# Nanobody mutations at the interface with a TfoX-domain protein

The target is a TfoX N-terminal domain-containing protein from the Terrabacteria group.

Target sequence: MQWKKSPPQLIAAFEKAAPKDPRAVKRPMFGYPALFVNGNMFAGTYQDKVVVRLAEDDRATLLREKGAGPFEPMPGRAMKEYVVVPPALVAKPASLRAWIERGLSYALTLPPKKK

Starting nanobody, numbered sequentially: EVQLVESGGGVVQPGGSLRLSCAASGFTSGVFSMYWYRQAAGIERELIASISRTGKENYVDSVKGRFTISRDNSENTMYLQMNSLRAEDTGLYYCTALHETRVNPGEVEFDEYWGQGTLVTVSS

Predicted structure:
């Protein structure tokens, strides 16, 4: 996995879109900004992209958008349940916030992870 | 039981050197990537260096040329050689290990494990 710093503008947009829910915590993943609830990641940056973890129906919905795709940080290694948010939606603060909130809602249904 | 144990922290004068170690144990398969983070008082943890399974190194600008990350895959041990230390290098240094689990063909999950940290104090 090649690490390349996310653009400052992307980090700012991601952080502004973060849920205000006190259960959501910031913690790095892969050396990038990420959001967790009960030990489960639900959103983060990766290089020049924003990724979200989503339930199957929301995942199918987002994947129909042009520029969406499965999150595959390395060839042949797609991360289950994660979708790359299209750049056009990342550029719209209300849209980005809505998708991150859907990720939070999904992650709240998952079993808590230890540590 | 997965464990990461950092060692090698201590007190050093500006311009001095320290070598940190991170021993990883309890993994049933190879560790994908390993990372060093540091945390100064009152600041969020920051990534400072990483090394891939194949040995590809990455550094943030503030440590390039002064710090060297390396790993010994046969012992699942990572090192951080810190030279030309400065007061701003003071902090708690954490190692992390990213572990890959295949869940389907072409699909993986990653879990990131953290050590407890080792304290580095650069004091004039």
């Amino acid at each position: 996995m090649q690490w390349k710093k996310s653009p400052p503008q992307l980090i700012a947009a991601f952080e502004k879109a973060a849920p205000k829910d006190p259960r959501a915590v910031k913690r790095p993943m892969f050396g990038y900004p990420a959001l967790f609830v009960n030990g489960n990641m639900f959103a983060g940056t990766y290089q020049d992209k924003v990724v979200v973890r989503l339930a199957e129906d929301d995942r199918a919905t987002l994947l129909r958008e042009k520029g969406a795709g499965p999150f595959e940080p390395m060839p042949g290694r797609a991360m289950k349940e994660y979708v790359v948010v299209p750049p056009a939606l990342v550029a719209k603060p209300a849209s980005l916030r809505a998708w991150i909130e859907r990720g939070l809602s999904y992650a709240l249904t998952l079993p808590p992870k230890k540590k | 039981e997965v464990q990461l144990v950092e060692s090698g922290g201590g007190v050093v004068q500006p311009g001095g050197s320290l070598r940190l170690s991170c021993a990883a144990s309890g993994f049933t398969s190879g560790v994908f990537s390993m990372y060093w983070y540091r945390q100064a008082a009152g600041i969020e943890r920051e990534l400072i260096a990483s090394i891939s399974r194949t040995g590809k190194e990455n550094y943030v600008d503030s440590v390039k040329g002064r710090f060297t990350i390396s790993r010994d895959n046969s012992e699942n041990t990572m090192y951080l050689q810190m030279n030309s230390l400065r007061a701003e290098d003071t902090g708690l240094y954490y190692c992390t290990a990213l572990h890959e689990t295949r869940v389907n063909p072409g699909e993986v999950e990653f879990d990131e494990y953290w050590g407890q940290g080792t304290l580095v104090t650069v004091s004039s």

All structures and binding outcomes here are computed predictions, with no affinity measurements behind them.

## CDR1 and CDR3 at the target's loops

The first step makes F32W+G106M in the starting nanobody, the initial template. Binder F32, in CDR1, rests against target M1, M74 and R77, while G106, in CDR3, shares a backbone hydrogen bond with target A78. The pair is predicted to be strongly deleterious. No reliable bound pose emerges; either larger side chain could crowd the interface.

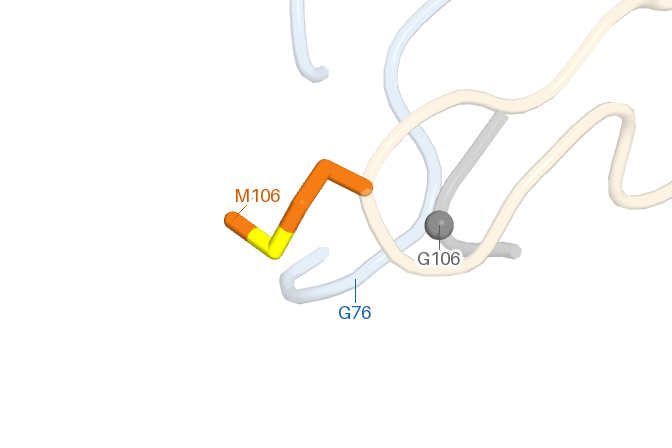
G106M near target G76, overlaid on the template's pose, with the old side chain gray, the new one orange and target residues blue. Only one of the repeated predictions is pictured each time, with dashes for its possible hydrogen bonds; only those that persist from model to model count as bonds in the text.

F110L replaces a CDR3 ring that lies against target F30 and M79. The result is a large predicted loss. The nanobody cannot be placed with confidence, suggesting that leucine, though hydrophobic, lacks the reach or flat face this site needs.

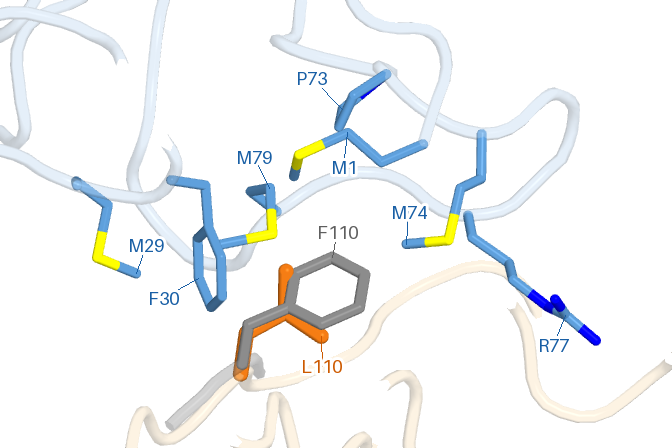
F110L among target M29, F30, P73 and M79.

F110Y instead adds a hydroxyl to that ring beside target F30 and M79. This is predicted to be strongly beneficial, and the variant becomes the template. Y110 keeps both contacts. The hydroxyl may suit a partly exposed edge, but no new interaction explains the gain.

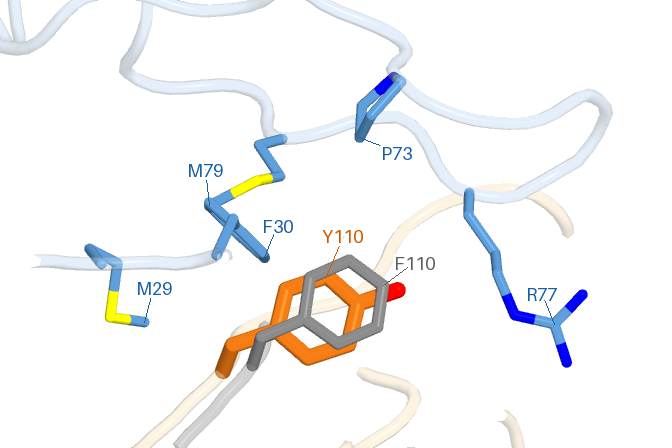
F110Y among target M29, F30, R77 and M79.

S29I+E107Y alters binder S29, which has no stable target contact, and E107, which leans on target K80. Together they are predicted to be very harmful. The binding mode becomes uncertain. Removing an acid beside a lysine is a plausible cause, although S29I may also contribute.

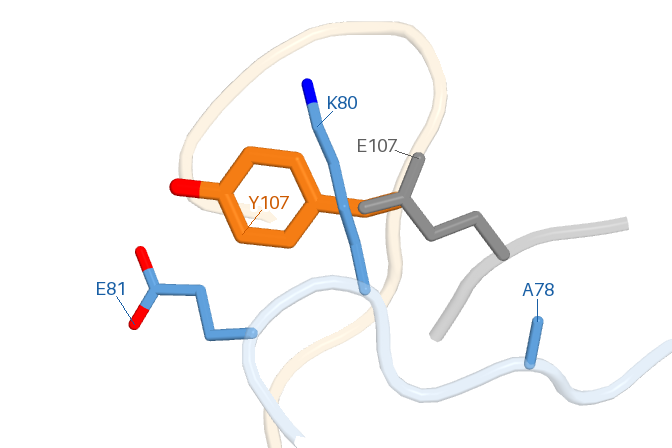
E107Y near target A78, K80 and E81, overlaid on the template's pose.

L98K changes a CDR3 leucine that touches target M29 and F30. A large predicted loss follows. No convincing complex forms, probably because burying a charge against these nonpolar side chains is costly.

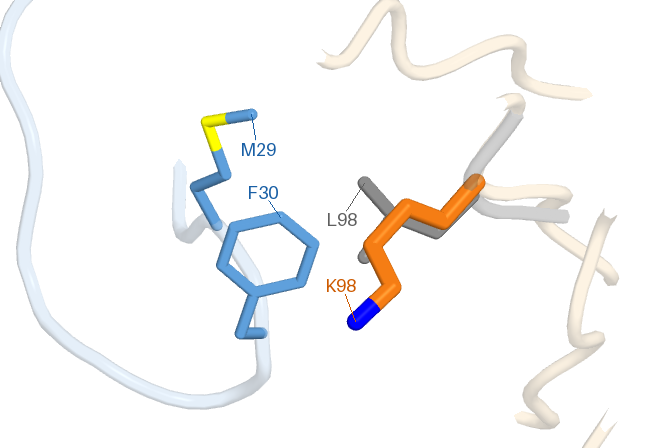
L98K beside target M29 and F30.

## CDR2 and the backbone pairing with target A78

The next step is N58D+V108Y. Binder N58, in CDR2, contacts target W3; V108, in CDR3, lies against target R77 and pairs with the backbone of A78. The combination is predicted to be harmful. Y108 preserves both interactions, but D58 only grazes target M1, Q2 and W3. Binder E112 trades packing on target M29 for a hydrogen bond to the F30 backbone, and binder R53 and R102 are no longer close to target R77. Weaker packing on W3 may outweigh that electrostatic relief.

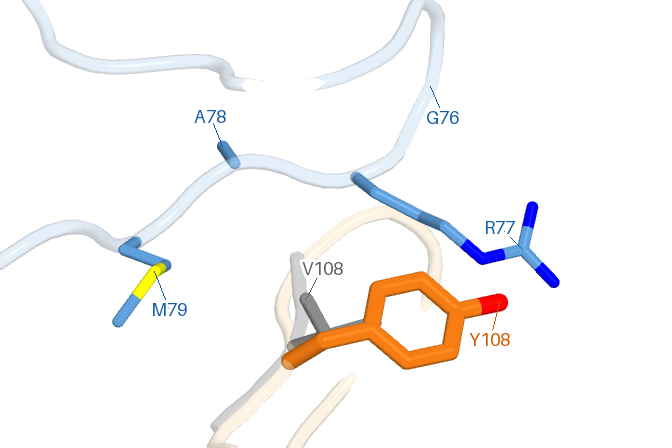
V108Y beside target R77, A78 and M79.

V103I+V108Y repeats the mutation beside target R77, now with one at binder V103, which makes no lasting contact. This step is predicted to be neutral, and the template stays. Y108 again keeps the valine's contacts, I103 remains free, binder E112 bonds to the target F30 backbone, and binder R102 leaves target R77. The comparison points to N58D as the likelier cause of the preceding loss.

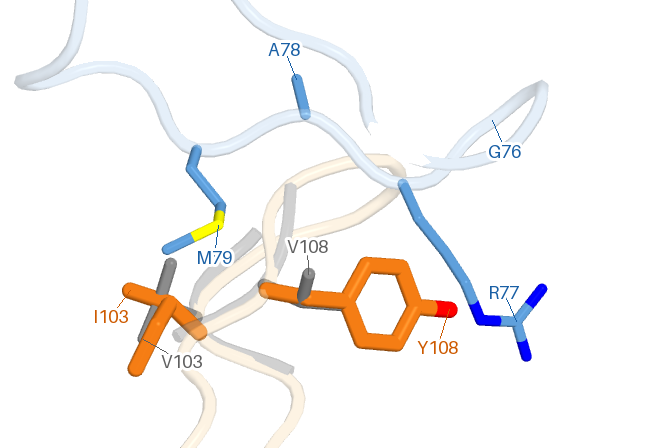
V103I+V108Y with target G76, R77, A78 and M79.

G106T puts a small polar side chain on the binder glycine that pairs with target A78. It is predicted to be harmless, but brings no advantage and is not carried forward. The backbone hydrogen bond persists, so the pairing does not appear to require glycine.

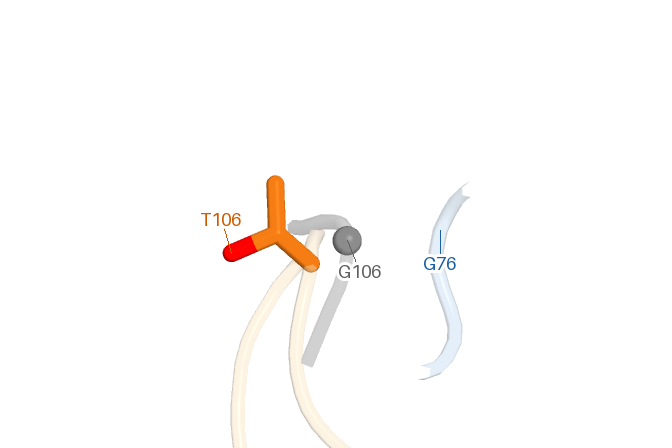
G106T next to target G76.

G106F gives the same partner of target A78 an aromatic ring. The mutation is predicted to be strongly deleterious. It leaves no dependable pose, perhaps because the ring finds too little room near target G76.

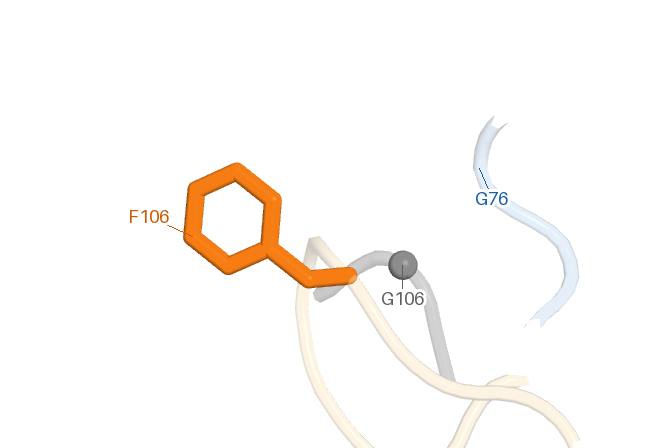
G106F next to target G76.

G106V places valine, similar in shape to threonine, at this backbone contact. The outcome is a large predicted loss, with no well-defined complex. Since threonine is tolerated, size alone cannot account for it; the position may disfavor wholly nonpolar side chains.

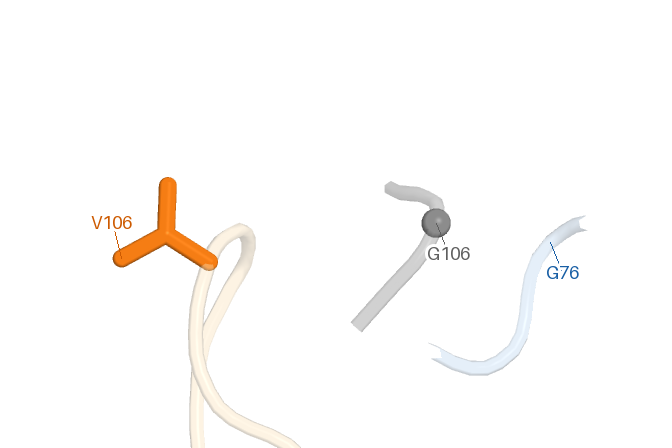
G106V near target G76, overlaid on the template's pose.

R53E+E107D reverses a CDR2 charge that sits near the similarly charged target R77, and shortens the binder acid touching target K80. The pair is predicted to be very harmful. E53 has no persistent contact, D107 keeps its packing and adds a hydrogen bond to the K80 backbone, and binder F32 loses target R77. These contacts do not readily explain the result, and neither mutation can be singled out.

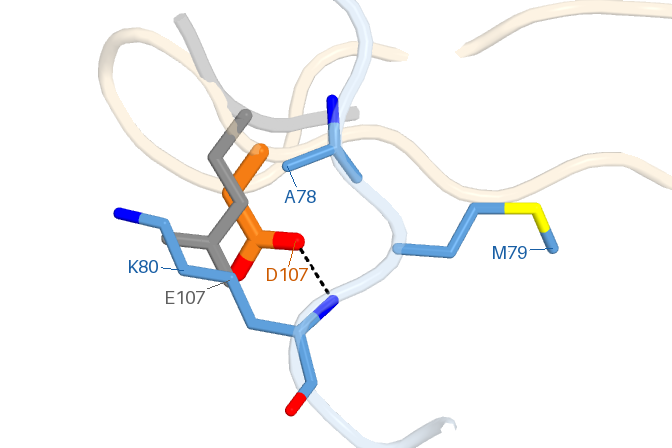
E107D beside target A78, M79 and K80.

## Around target F30 and the neighboring loop

L98F enlarges the binder leucine lying against target M29 and F30. This gives a large predicted loss, and the nanobody has no settled position. Taken with L98K, it suggests that the site selects for shape as well as hydrophobicity.

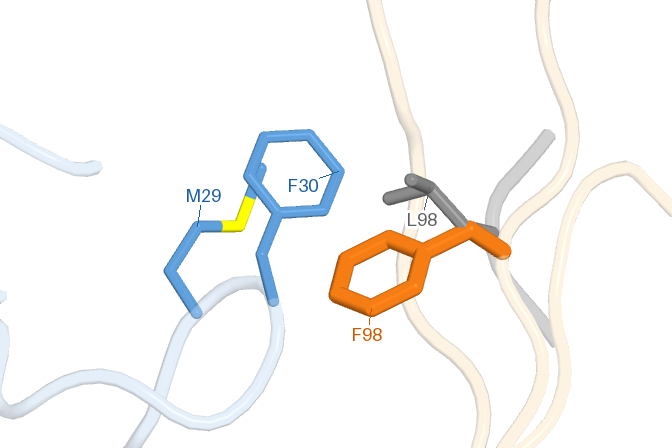
L98F beside target M29 and F30.

G106F+E107Y installs adjacent rings where CDR3 bonds to target A78 and touches K80. The step is predicted to be strongly deleterious. The nanobody adopts a different pose: F106 pairs with the backbone of target K80, and Y107 lies on target R77 and M79. The rings apparently shift the loop into a less favorable register.

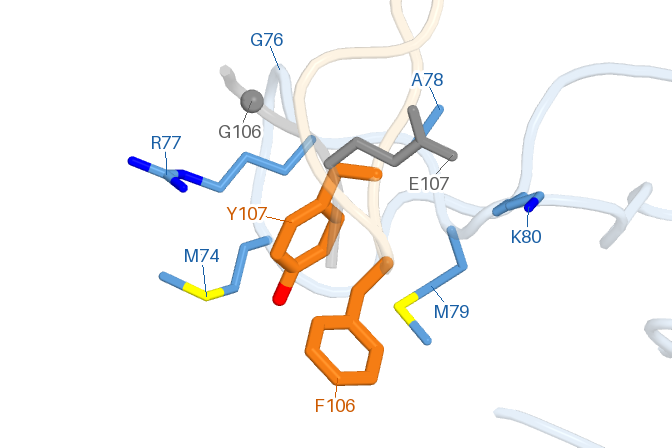
G106F+E107Y with target R77, A78, M79 and K80.

Y35G+R53H removes a CDR1 ring that rests on target F30 and replaces the CDR2 arginine near target R77. The result is a large predicted gain, and both mutations enter the template. G35 only brushes F30, and H53 has no stable contact. Binder S33 now packs against target F30, framework Y37 bonds to the F30 backbone, and framework R45 reaches target P28. Binder F32 and N58 lose their respective contacts with target R77 and W3, and binder R102 is no longer near R77. Removing the ring may let F30 sit deeper, while histidine may ease repulsion, but their contributions cannot be separated.

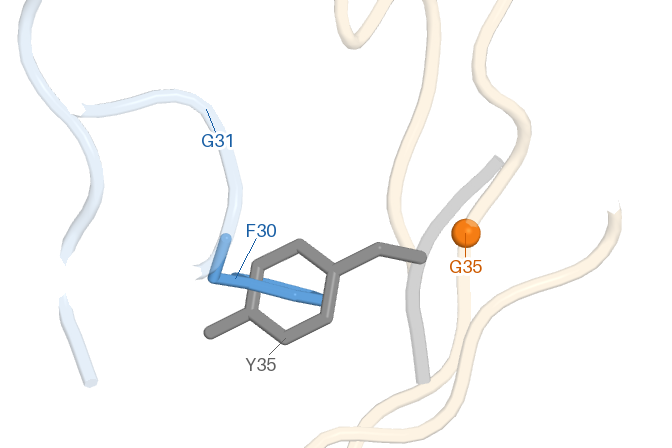
Y35G beside target F30 and G31.

E112W replaces a CDR3 glutamate that, in this template, touches target M29 and F30 and bonds to the F30 backbone. It is predicted to be very harmful. No credible pose remains; the bulky indole probably cannot reproduce the polar contact or fit the same space.

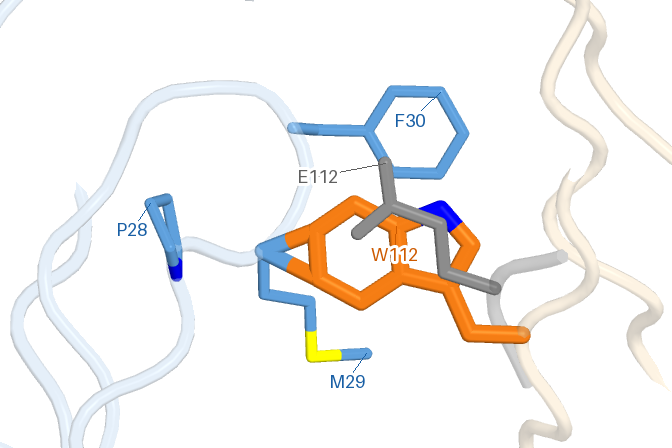
E112W beside target P28, M29 and F30.

G35W puts a large ring where the binder glycine makes only glancing contact with target F30. A large predicted loss results. The complex is poorly defined, consistent with tryptophan taking up space that F30 needs.

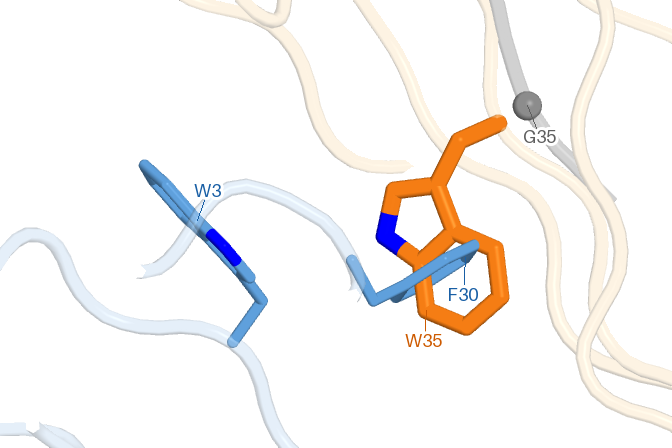
G35W near target W3 and F30, overlaid on the template's pose.

L98I+Y110R changes binder L98, now touching target M1, M29 and F30, and binder Y110, touching target M1 and M79. The pair is predicted to be strongly deleterious and yields no trustworthy pose. Arginine brings charge among the methionines, and isoleucine branches closer to the backbone; either could disrupt packing.

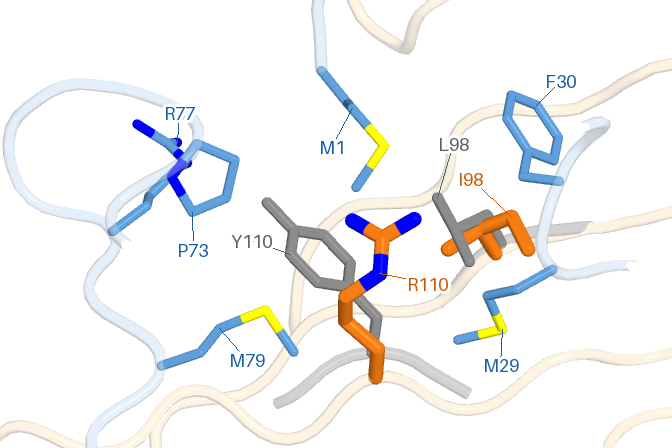
L98I+Y110R near target M1, M29, F30 and M79, overlaid on the template's pose.

## The interface as a whole

The best design is Y35G+R53H+F110Y, a large predicted gain over the starting nanobody, with a confidently modeled interface.

Final sequence: EVQLVESGGGVVQPGGSLRLSCAASGFTSGVFSMGWYRQAAGIERELIASISHTGKENYVDSVKGRFTISRDNSENTMYLQMNSLRAEDTGLYYCTALHETRVNPGEVEYDEYWGQGTLVTVSS

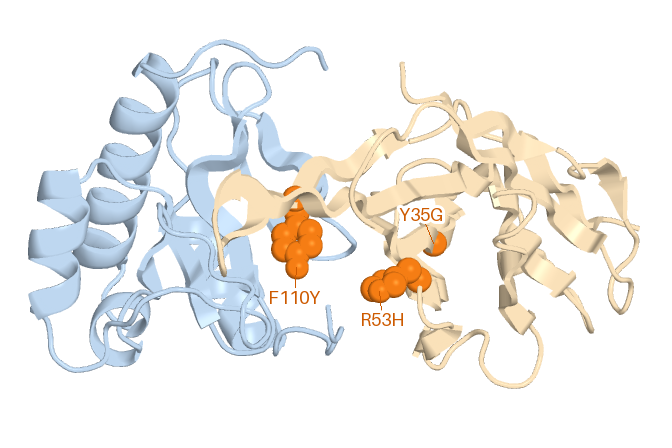
The final complex, with the target pale blue, the binder pale orange and side chains that differ from the start as orange spheres.

The predictions favor a binder that surrounds target F30 while leaving it room. Binder S33, L47, S50, T96, L98 and E112 line this site, and Y37 and E112 hydrogen-bond to the target loop's backbone. Framework Y37, R45 and W114 cover target P28. Of the residues tried, leucine is preferred at binder position 98, glutamate at 112 and tyrosine at 110, against target M1 and M79. Glycine at 35 and histidine at 53 are favored as a pair.

On the target's other loop, binder G106 and V108 pair with the A78 backbone. Position 106 accepts glycine or threonine, and 108 appears to accept valine or tyrosine. Binder acids meet the target's basic residues: E100 and D111 form salt bridges with R77 and K113, respectively, though neither is tested by mutation, and E107 rests on K80.

The predictions disfavor tryptophan at binder position 35 or 112, lysine or phenylalanine at 98, loss of the ring at 110, and nonpolar side chains at 106. Adding acids is no general remedy, since both steps that introduce one into CDR2 are predicted losses, albeit alongside other mutations.